# Reading an antibody interface with the iron-only hydrogenase system regulator

The target is the iron-only hydrogenase system regulator: MKKVAVISAILEEPKECQFKFNEVVSGFKGIIKGRMGIPCEEEGVSIVCIAVVGEMDTINSLTGKLGNIPHVSVKTSISKKEV

The starting binder is an antibody Fv: VH: EVQLVESGGGLVQPGGSLRLSCAASGFTFSDYYMNWVRQAPGKGLEWVGEINRFFNFVTTHYAESVKGRFTISRDDSKNSLYLQMNSLKTEDTAVYYCARLMPLDAPGGRLAVVLDPWGQGTTVTVSS VL: DIVMTQTPLSLSVTPGQPASISCKSSQSFLKSYRKNYLNWVLQKPGQSPQRLIYEVSKRFSGVPDRFSGSGSGTDFTLKISRVEAEDVGVYYCMQLLKRSTFGQGTKLEIK

In silico complex, binder last:
Amino acid sequence: MKKVAVISAILEEPKECQFKFNEVVSGFKGIIKGRMGIPCEEEGVSIVCIAVVGEMDTINSLTGKLGNIPHVSVKTSISKKEV
Amino acid sequence: EVQLVESGGGLVQPGGSLRLSCAASGFTFSDYYMNWVRQAPGKGLEWVGEINRFFNFVTTHYAESVKGRFTISRDDSKNSLYLQMNSLKTEDTAVYYCARLMPLDAPGGRLAVVLDPWGQGTTVTVSS
Amino acid sequence: DIVMTQTPLSLSVTPGQPASISCKSSQSFLKSYRKNYLNWVLQKPGQSPQRLIYEVSKRFSGVPDRFSGSGSGTDFTLKISRVEAEDVGVYYCMQLLKRSTFGQGTKLEIK
Repeated sequence: MKKVAVISAILEEPKECQFKFNEVVSGFKGIIKGRMGIPCEEEGVSIVCIAVVGEMDTINSLTGKLGNIPHVSVKTSISKKEV
Repeated sequence: EVQLVESGGGLVQPGGSLRLSCAASGFTFSDYYMNWVRQAPGKGLEWVGEINRFFNFVTTHYAESVKGRFTISRDDSKNSLYLQMNSLKTEDTAVYYCARLMPLDAPGGRLAVVLDPWGQGTTVTVSS
Repeated sequence: DIVMTQTPLSLSVTPGQPASISCKSSQSFLKSYRKNYLNWVLQKPGQSPQRLIYEVSKRFSGVPDRFSGSGSGTDFTLKISRVEAEDVGVYYCMQLLKRSTFGQGTKLEIK
């Protein structure tokens, strides 16, 4: 059963964590519907939003792997609508 | 293997312009911060600037000595880094290196960073 | 900008003897994650710079164990326990944290 979700992330040390973040996301291409990153240079962070559609276990795996990256803060909002 | 090769150096008069290129191979170019570093004859290393692409945004930062005169750009489809140098001064005479910011695994799941690799350099001479 | 100040600027060493190079930063690296950005680089005669030490004290792959780095806060040191002829060149400390900067360099020669 597929779910629609938005994964929001803040990269607090983008120079340090960007590479691993991209590597994790590339492993979940099958559920990614869109993504946007905004560099907040004065604050020294990057803000990322990723729109996903996929199985709940897969969305949770992506969320967990991103959250395990040092200096990455992740929240996932899941729609109640099933697709 | 992983390589960076600079080109485009030459002799130019003060006030002139020159564009340097850095051809990258052996890695996924779009994933990395890239840097320009220069070395005036008989002098030490001086950072010129950096460029990064993250998703849909490109960011650049410059040393104060070149800000407003130099522009760093990249073409990820061609694995190429560029340095556009305008309003050149005799003080800009140097060997120009490109270098990749390489993340390294560190204890405790952290990442450290290093400049690796460096290109061989290309020489820019600004004189009358 | 973070200013990196090296001493000495030149060092002449008898082969087999130790060498020590100091690097002081204008801003503190007391927070542990900032050490991830403190490097040492070697430029051998006629060559491009090459990485030597990262994260203050970690040797890059292929770097002999006679090289060691240490330090914290604003004070960092590179030591060579036994200098060899192949160690000649200019050593730079550098920070990659924000608007990267290099020390002035320390030229190591064999006496």

Binder residues carry H: for the heavy chain or L: for the light chain, and target residues have no prefix. Numbering is sequential along each chain.

The site combines a helical stretch, including Lys15, Glu16, Gln18 and Phe19, with strands bearing Leu11, Gly37, Ile38, Pro39 and Val48. All structures here are models of target and binder together, and all outcomes are predictions drawn from them, not measurements. Each trial alters the reference, the best design so far, and is compared with it.

## The helix face and the neighboring strands

What happens with phenylalanine in place of H:Asp31 and tryptophan in place of H:Phe54?

Predicted affinity rises, and both changes enter the reference. In CDR-H1, the aspartate touches only Phe19, while phenylalanine adds Asn22 and a backbone hydrogen bond to Gln18. In CDR-H2, tryptophan keeps Leu11, Gln18, Phe21, Ser46 and Val48, gives up Asn22, reaches Gly37 through Pro39 and hydrogen-bonds to the Ile47 backbone. Either larger side chain could account for the gain.

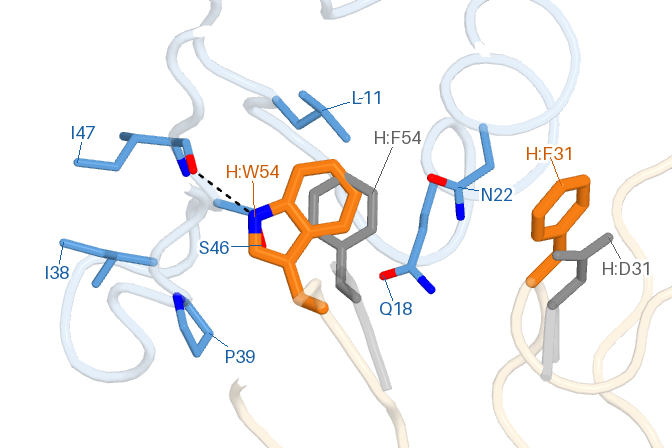
Tryptophan in place of H:Phe54 and phenylalanine in place of H:Asp31, with old side chains gray, new ones orange, and target residues including Gln18, Asn22 and Ile47 blue. These views use one predicted model apiece and draw its polar contacts as dashes; a bond that most other predictions lack is treated as absent in the text.

How does histidine in place of H:Tyr32 fare?

It is predicted to improve binding and is carried forward. Both rings rest against Phe19, so the contacts do not explain the difference.

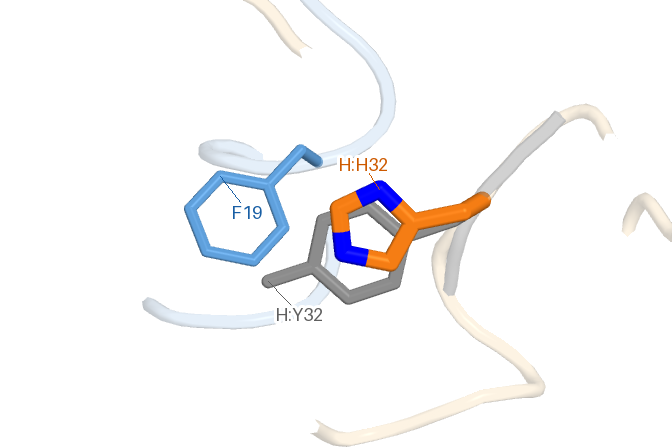
Histidine in place of H:Tyr32, beside Phe19.

What does phenylalanine in place of H:Trp54 do?

Predicted affinity falls, so tryptophan stays. The smaller ring regains Asn22 but loses Gly37 through Pro39 and the Ile47 bond, and H:Arg53 loses its backbone bond to Gln18. New contacts elsewhere with Gly37 and Lys15 do not make up for this. Tryptophan probably suits the spot because it combines a broad nonpolar face with a hydrogen-bond donor.

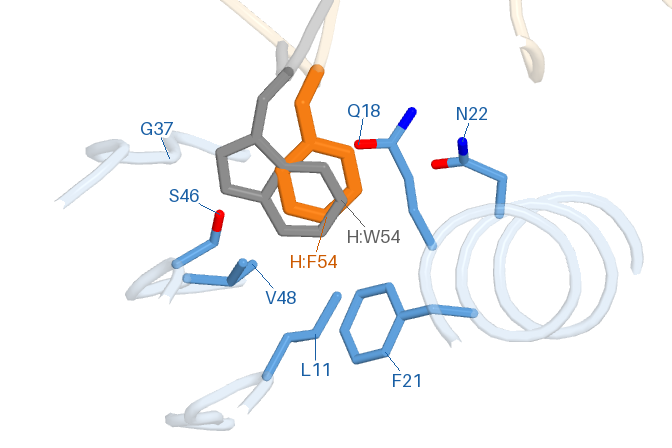
Phenylalanine in place of H:Trp54, among Leu11, Gln18, Phe21 and Val48.

What about methionine in place of H:Phe31 with asparagine in place of L:Tyr33?

The design is less likely to bind, by the model, and is set aside. Methionine keeps Phe19 and Asn22 but lacks the reference's Glu23 contact and backbone bond to Gln18. The tyrosine only grazes Glu13, and asparagine finds no lasting partner. More contact is lost on the heavy chain, but neither change is isolated.

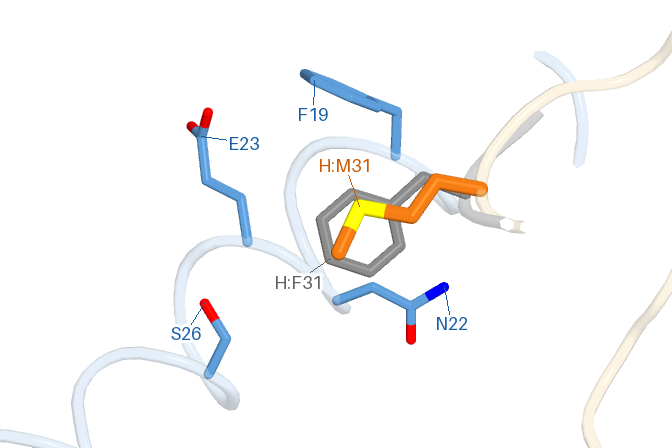
Methionine in place of H:Phe31, near Phe19, Asn22 and Glu23.

How do aspartate in place of H:Phe31 and phenylalanine in place of H:Trp54 fare together?

They are predicted to impair binding greatly, and the reference stands. Aspartate retains only Phe19, while phenylalanine gives up Ile38, Pro39 and the Ile47 bond. The drop exceeds that from the H:Trp54 change alone, suggesting that H:Phe31 makes its own contribution.

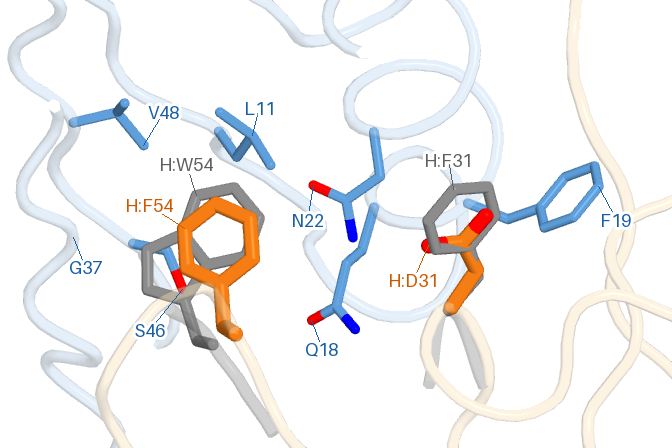
Phenylalanine in place of H:Trp54 and aspartate in place of H:Phe31, with Gln18, Phe19 and Val48.

## Around Lys15 and Phe19

What follows from leucine in place of H:Tyr33 and asparagine in place of H:Val113?

Predicted affinity falls steeply, and neither change is kept. In the reference, the tyrosine lies against Lys15 and the valine against Glu16. The variant cannot be placed reliably on the target, so its contacts are unknown, and the loss cannot be assigned to either change.

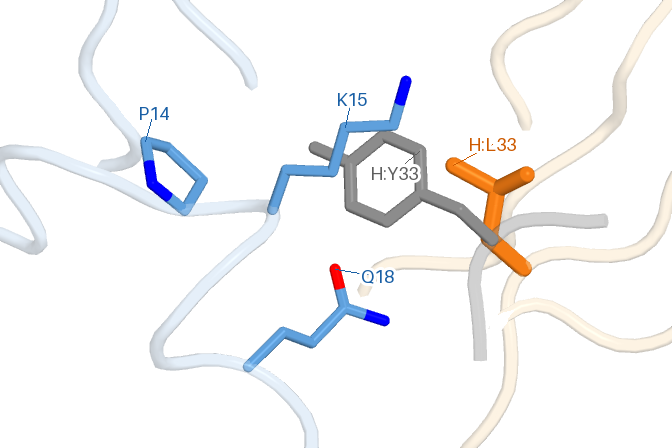
Leucine in place of H:Tyr33, with Pro14, Lys15 and Gln18.

What is the effect of isoleucine in place of H:Leu101?

Predicted binding is about the same, and leucine remains. These equally sized nonpolar side chains both meet Lys15. Added Lys15 contacts from H:Val113 and L:Lys98 bring no clear benefit.

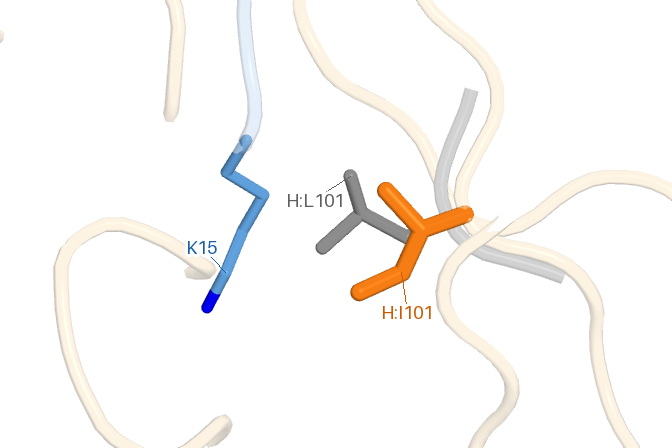
Isoleucine in place of H:Leu101, beside Lys15.

What does aspartate in place of H:Phe31 do alone?

By the model, the design is far less likely to bind, so phenylalanine stays. Contact with Phe19 survives, but Asn22, Glu23 and the backbone bond to Gln18 are lost, and H:Val113 leaves Glu16. A short, charged side chain probably covers this helix face poorly, and nearby Glu23 may repel it.

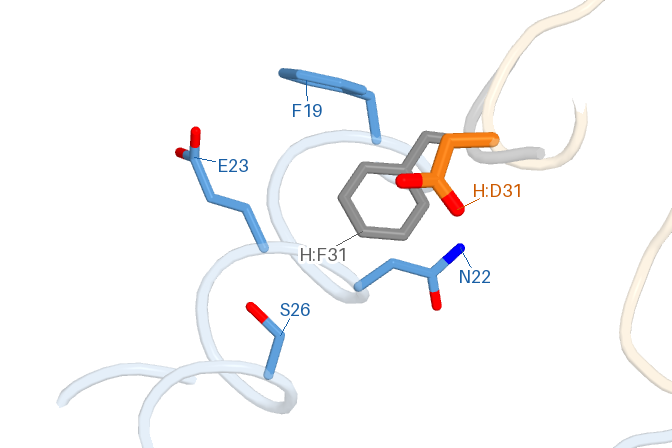
Aspartate in place of H:Phe31, near Phe19, Asn22 and Glu23.

How does phenylalanine in place of L:Tyr37 compare?

The change is predicted to impair binding and is dropped. Removing the hydroxyl trades a hydrogen bond to Glu13 for contact with Lys15, and H:Phe31 also loses its backbone bond to Gln18. The hydroxyl appears useful beside this acidic part of the target.

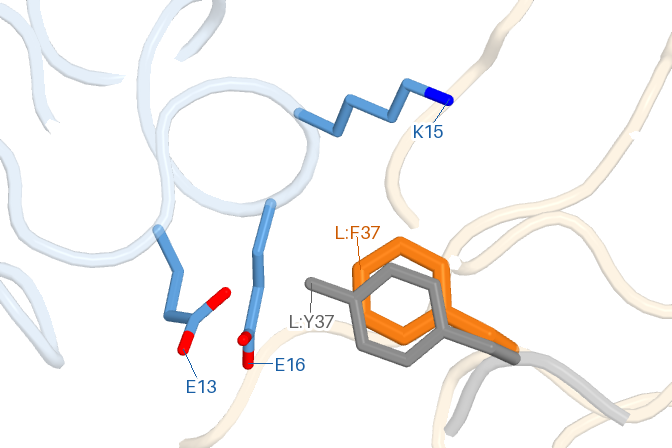
Phenylalanine in place of L:Tyr37, with Glu13, Lys15 and Glu16.

What comes of phenylalanine in place of H:Trp54 with aspartate in place of L:Leu96?

Predicted affinity falls, leaving the reference unchanged. Phenylalanine holds only Leu11, Gln18, Ser46 and Val48. The leucine's backbone bond to Lys15 gives way to a glancing contact, although L:Lys98 gains such a bond. Because the heavy-chain change is unfavorable alone, the aspartate's effect is unclear.

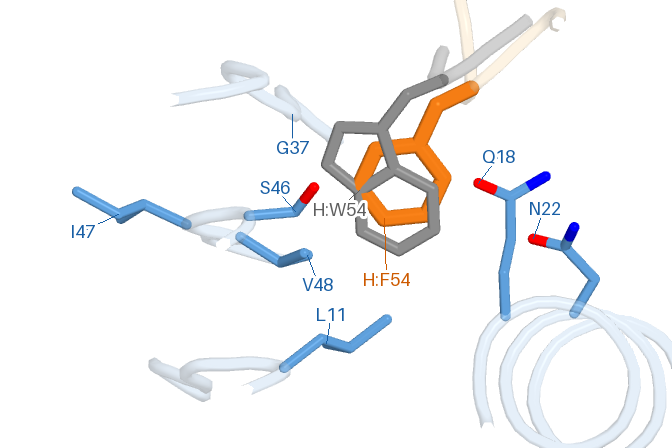
Phenylalanine in place of H:Trp54, near Leu11, Ser46, Ile47 and Val48.

## The strand surface and the Glu16 region

What happens with tyrosine in place of H:Phe55?

The design is more likely to bind, by the model, and becomes the reference. Either ring lies against Arg35, Gly37 and Val48, so the contacts leave the gain unexplained. The hydroxyl may suit the polar surroundings of Arg35, though no new hydrogen bond appears.

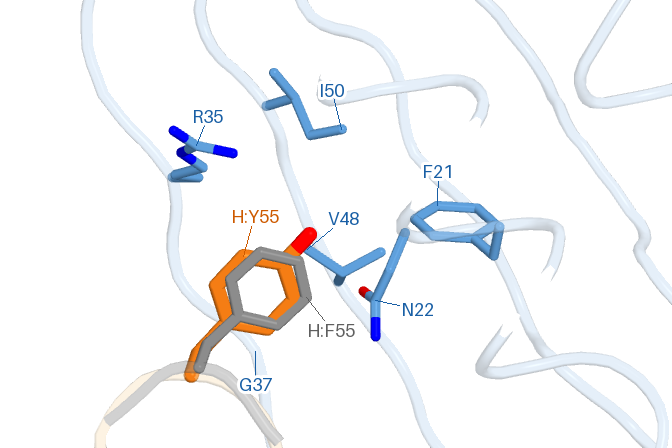
Tyrosine in place of H:Phe55, near Arg35, Gly37 and Val48.

What about serine in place of H:Pro103 with glycine in place of L:Leu97?

The pair is predicted to improve binding, and both are carried forward. Serine keeps the Phe19 contact and hydrogen-bonds to the Glu16 backbone, whereas proline has no donor to offer. Glycine preserves the leucine's backbone bond to Lys15. Elsewhere, H:Phe31 gains Ser26 and a backbone bond to Asn22, and H:Leu111 reaches Cys17. The serine's bond is a plausible contributor, but neither change is tested alone.

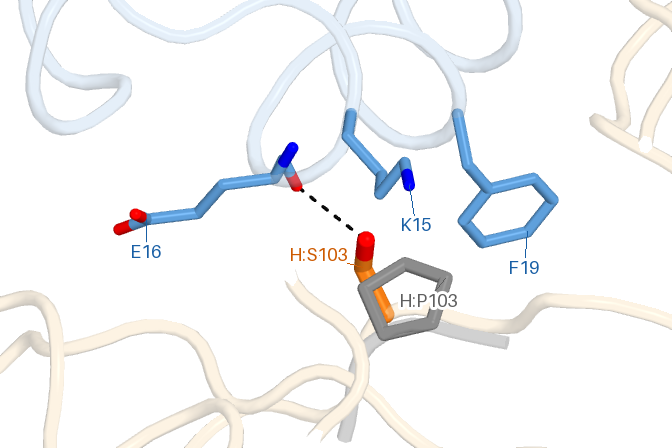
Serine in place of H:Pro103, with Lys15, Glu16 and Phe19.

How does tyrosine in place of H:Trp54 fare?

Predicted affinity falls sharply, and tryptophan is retained. Tyrosine hydrogen-bonds to Ser46 and still touches Gly37 and Pro39, but it loses Leu11, Gln18, Phe21, Ile38, Val48 and the Ile47 bond. The backbone bond from H:Arg53 to Gln18 also goes. An aromatic ring with a donor is apparently not enough without the shape to cover the nonpolar patch.

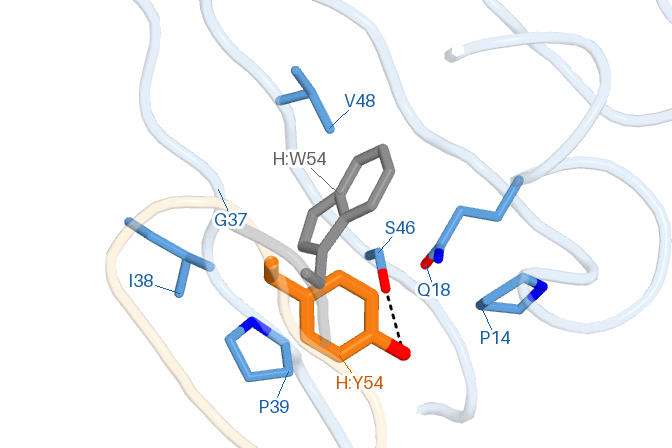
Tyrosine in place of H:Trp54, near Gly37, Pro39 and Ser46.

What does isoleucine in place of H:Val113 do?

Predicted affinity hardly moves, so valine stays. The longer side chain keeps Glu16 and reaches Lys15, while L:Tyr37 gains a hydrogen bond to Glu16. Extra contacts need not make a better design.

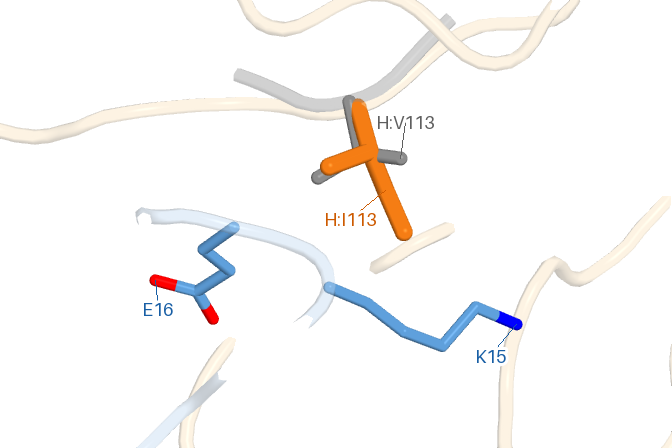
Isoleucine in place of H:Val113, beside Lys15 and Glu16.

## The Glu13 edge and the helix face

What is the effect of lysine in place of L:Tyr33?

The design is about as likely to bind, by the model, and the reference stands. Tyrosine rests against Glu13, whereas lysine makes no stable contact despite its complementary charge. This edge contact seems to matter little.

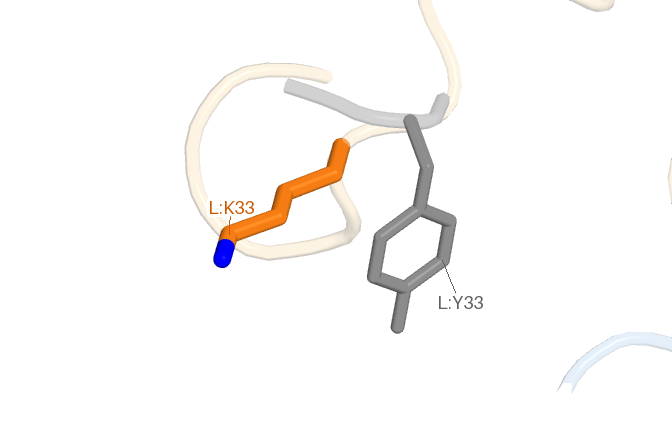
Lysine in place of L:Tyr33, with the old binder laid onto the new pose and no target residue near enough to draw.

What follows from leucine in place of H:His32 and leucine in place of L:Arg34?

Together they are predicted to impair binding severely, and neither is kept. H:Leu32 leaves Phe19 and only brushes Gln18, while L:Leu34 loses the arginine's faint contact with Glu13. Neighboring H:Phe31 loses Phe19, Ser26 and its backbone bond to Asn22. New interactions, including a salt bridge from H:Asp105 to Lys20, do not compensate. A disturbed CDR-H1 is one possible cause.

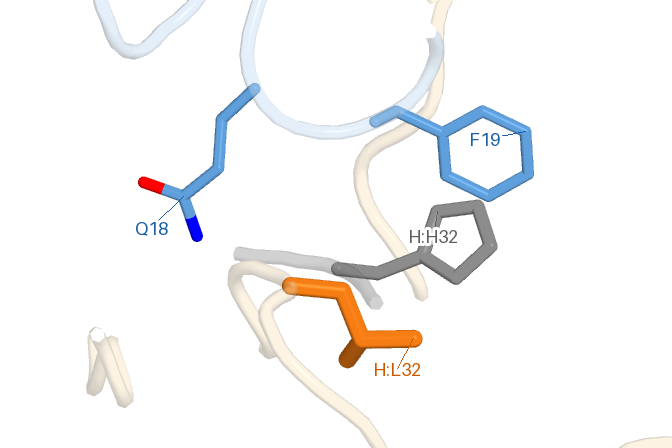
Leucine in place of H:His32, with Gln18 and Phe19.

How do leucine in place of H:His32 and glutamine in place of H:Trp54 fare?

There is a large fall in predicted affinity, and the reference is unchanged. Glutamine hydrogen-bonds to Gln18 and Ser46 and touches Pro39, but gives up most of tryptophan's nonpolar contact. Leucine keeps Phe19 here, yet H:Phe31 again leaves Phe19 and Ser26, now meeting Leu11, Gln18 and Phe21. This recurrence suggests that H:His32 helps position its neighbor, although leucine is never tried there alone.

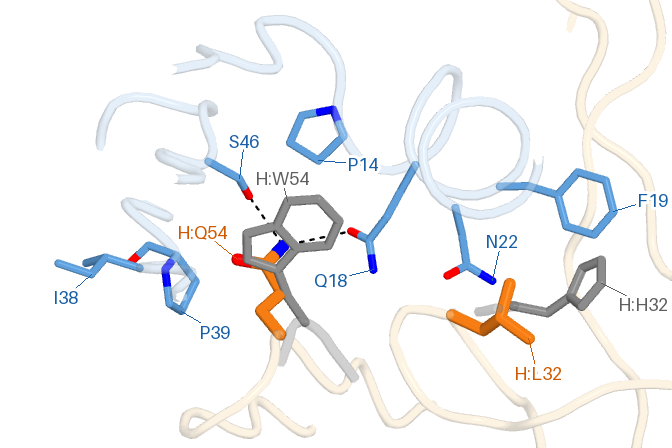
Glutamine in place of H:Trp54 and leucine in place of H:His32, with Gln18, Phe19, Pro39 and Ser46.

## The whole interface

The best design overall is: VH: EVQLVESGGGLVQPGGSLRLSCAASGFTFSFHYMNWVRQAPGKGLEWVGEINRWYNFVTTHYAESVKGRFTISRDDSKNSLYLQMNSLKTEDTAVYYCARLMSLDAPGGRLAVVLDPWGQGTTVTVSS VL: DIVMTQTPLSLSVTPGQPASISCKSSQSFLKSYRKNYLNWVLQKPGQSPQRLIYEVSKRFSGVPDRFSGSGSGTDFTLKISRVEAEDVGVYYCMQLGKRSTFGQGTKLEIK

It carries H:Phe31, H:His32, H:Trp54, H:Tyr55, H:Ser103 and L:Gly97. Its predicted binding is far better than that of the starting design, and its interface is modeled with confidence.

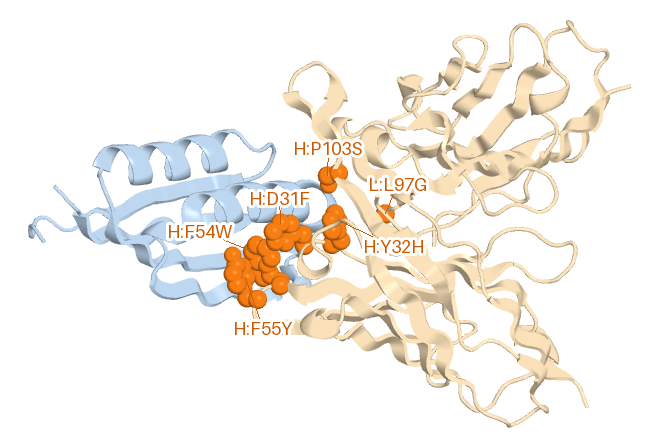
The whole final complex, with the target pale blue, the binder pale orange and the side chains that differ from the start as orange spheres.

The predictions most clearly favor two aromatic anchors. H:Trp54 spans the nonpolar patch between helix and strands while bonding to the Ile47 backbone, and H:Phe31 covers the helix around Phe19 and Asn22. Beside them, H:His32 is preferred to tyrosine and H:Tyr55 to phenylalanine. The small residues H:Ser103 and L:Gly97 are favored as a pair.

In the best model, Lys15 meets H:Tyr33, a salt bridge from H:Glu50 and backbone bonds from CDR-L3, though their separate contributions are untested. Isoleucine is tolerated in place of H:Leu101 or H:Val113, as is lysine in place of L:Tyr33.

The predictions argue against smaller rings in place of H:Trp54, aspartate in place of H:Phe31 and loss of the L:Tyr37 hydroxyl. On the weaker evidence of paired changes, they also disfavor leucine in place of H:His32 or H:Tyr33. Above all, they favor keeping broad aromatic coverage of the helix and strands over trading it for new polar bonds.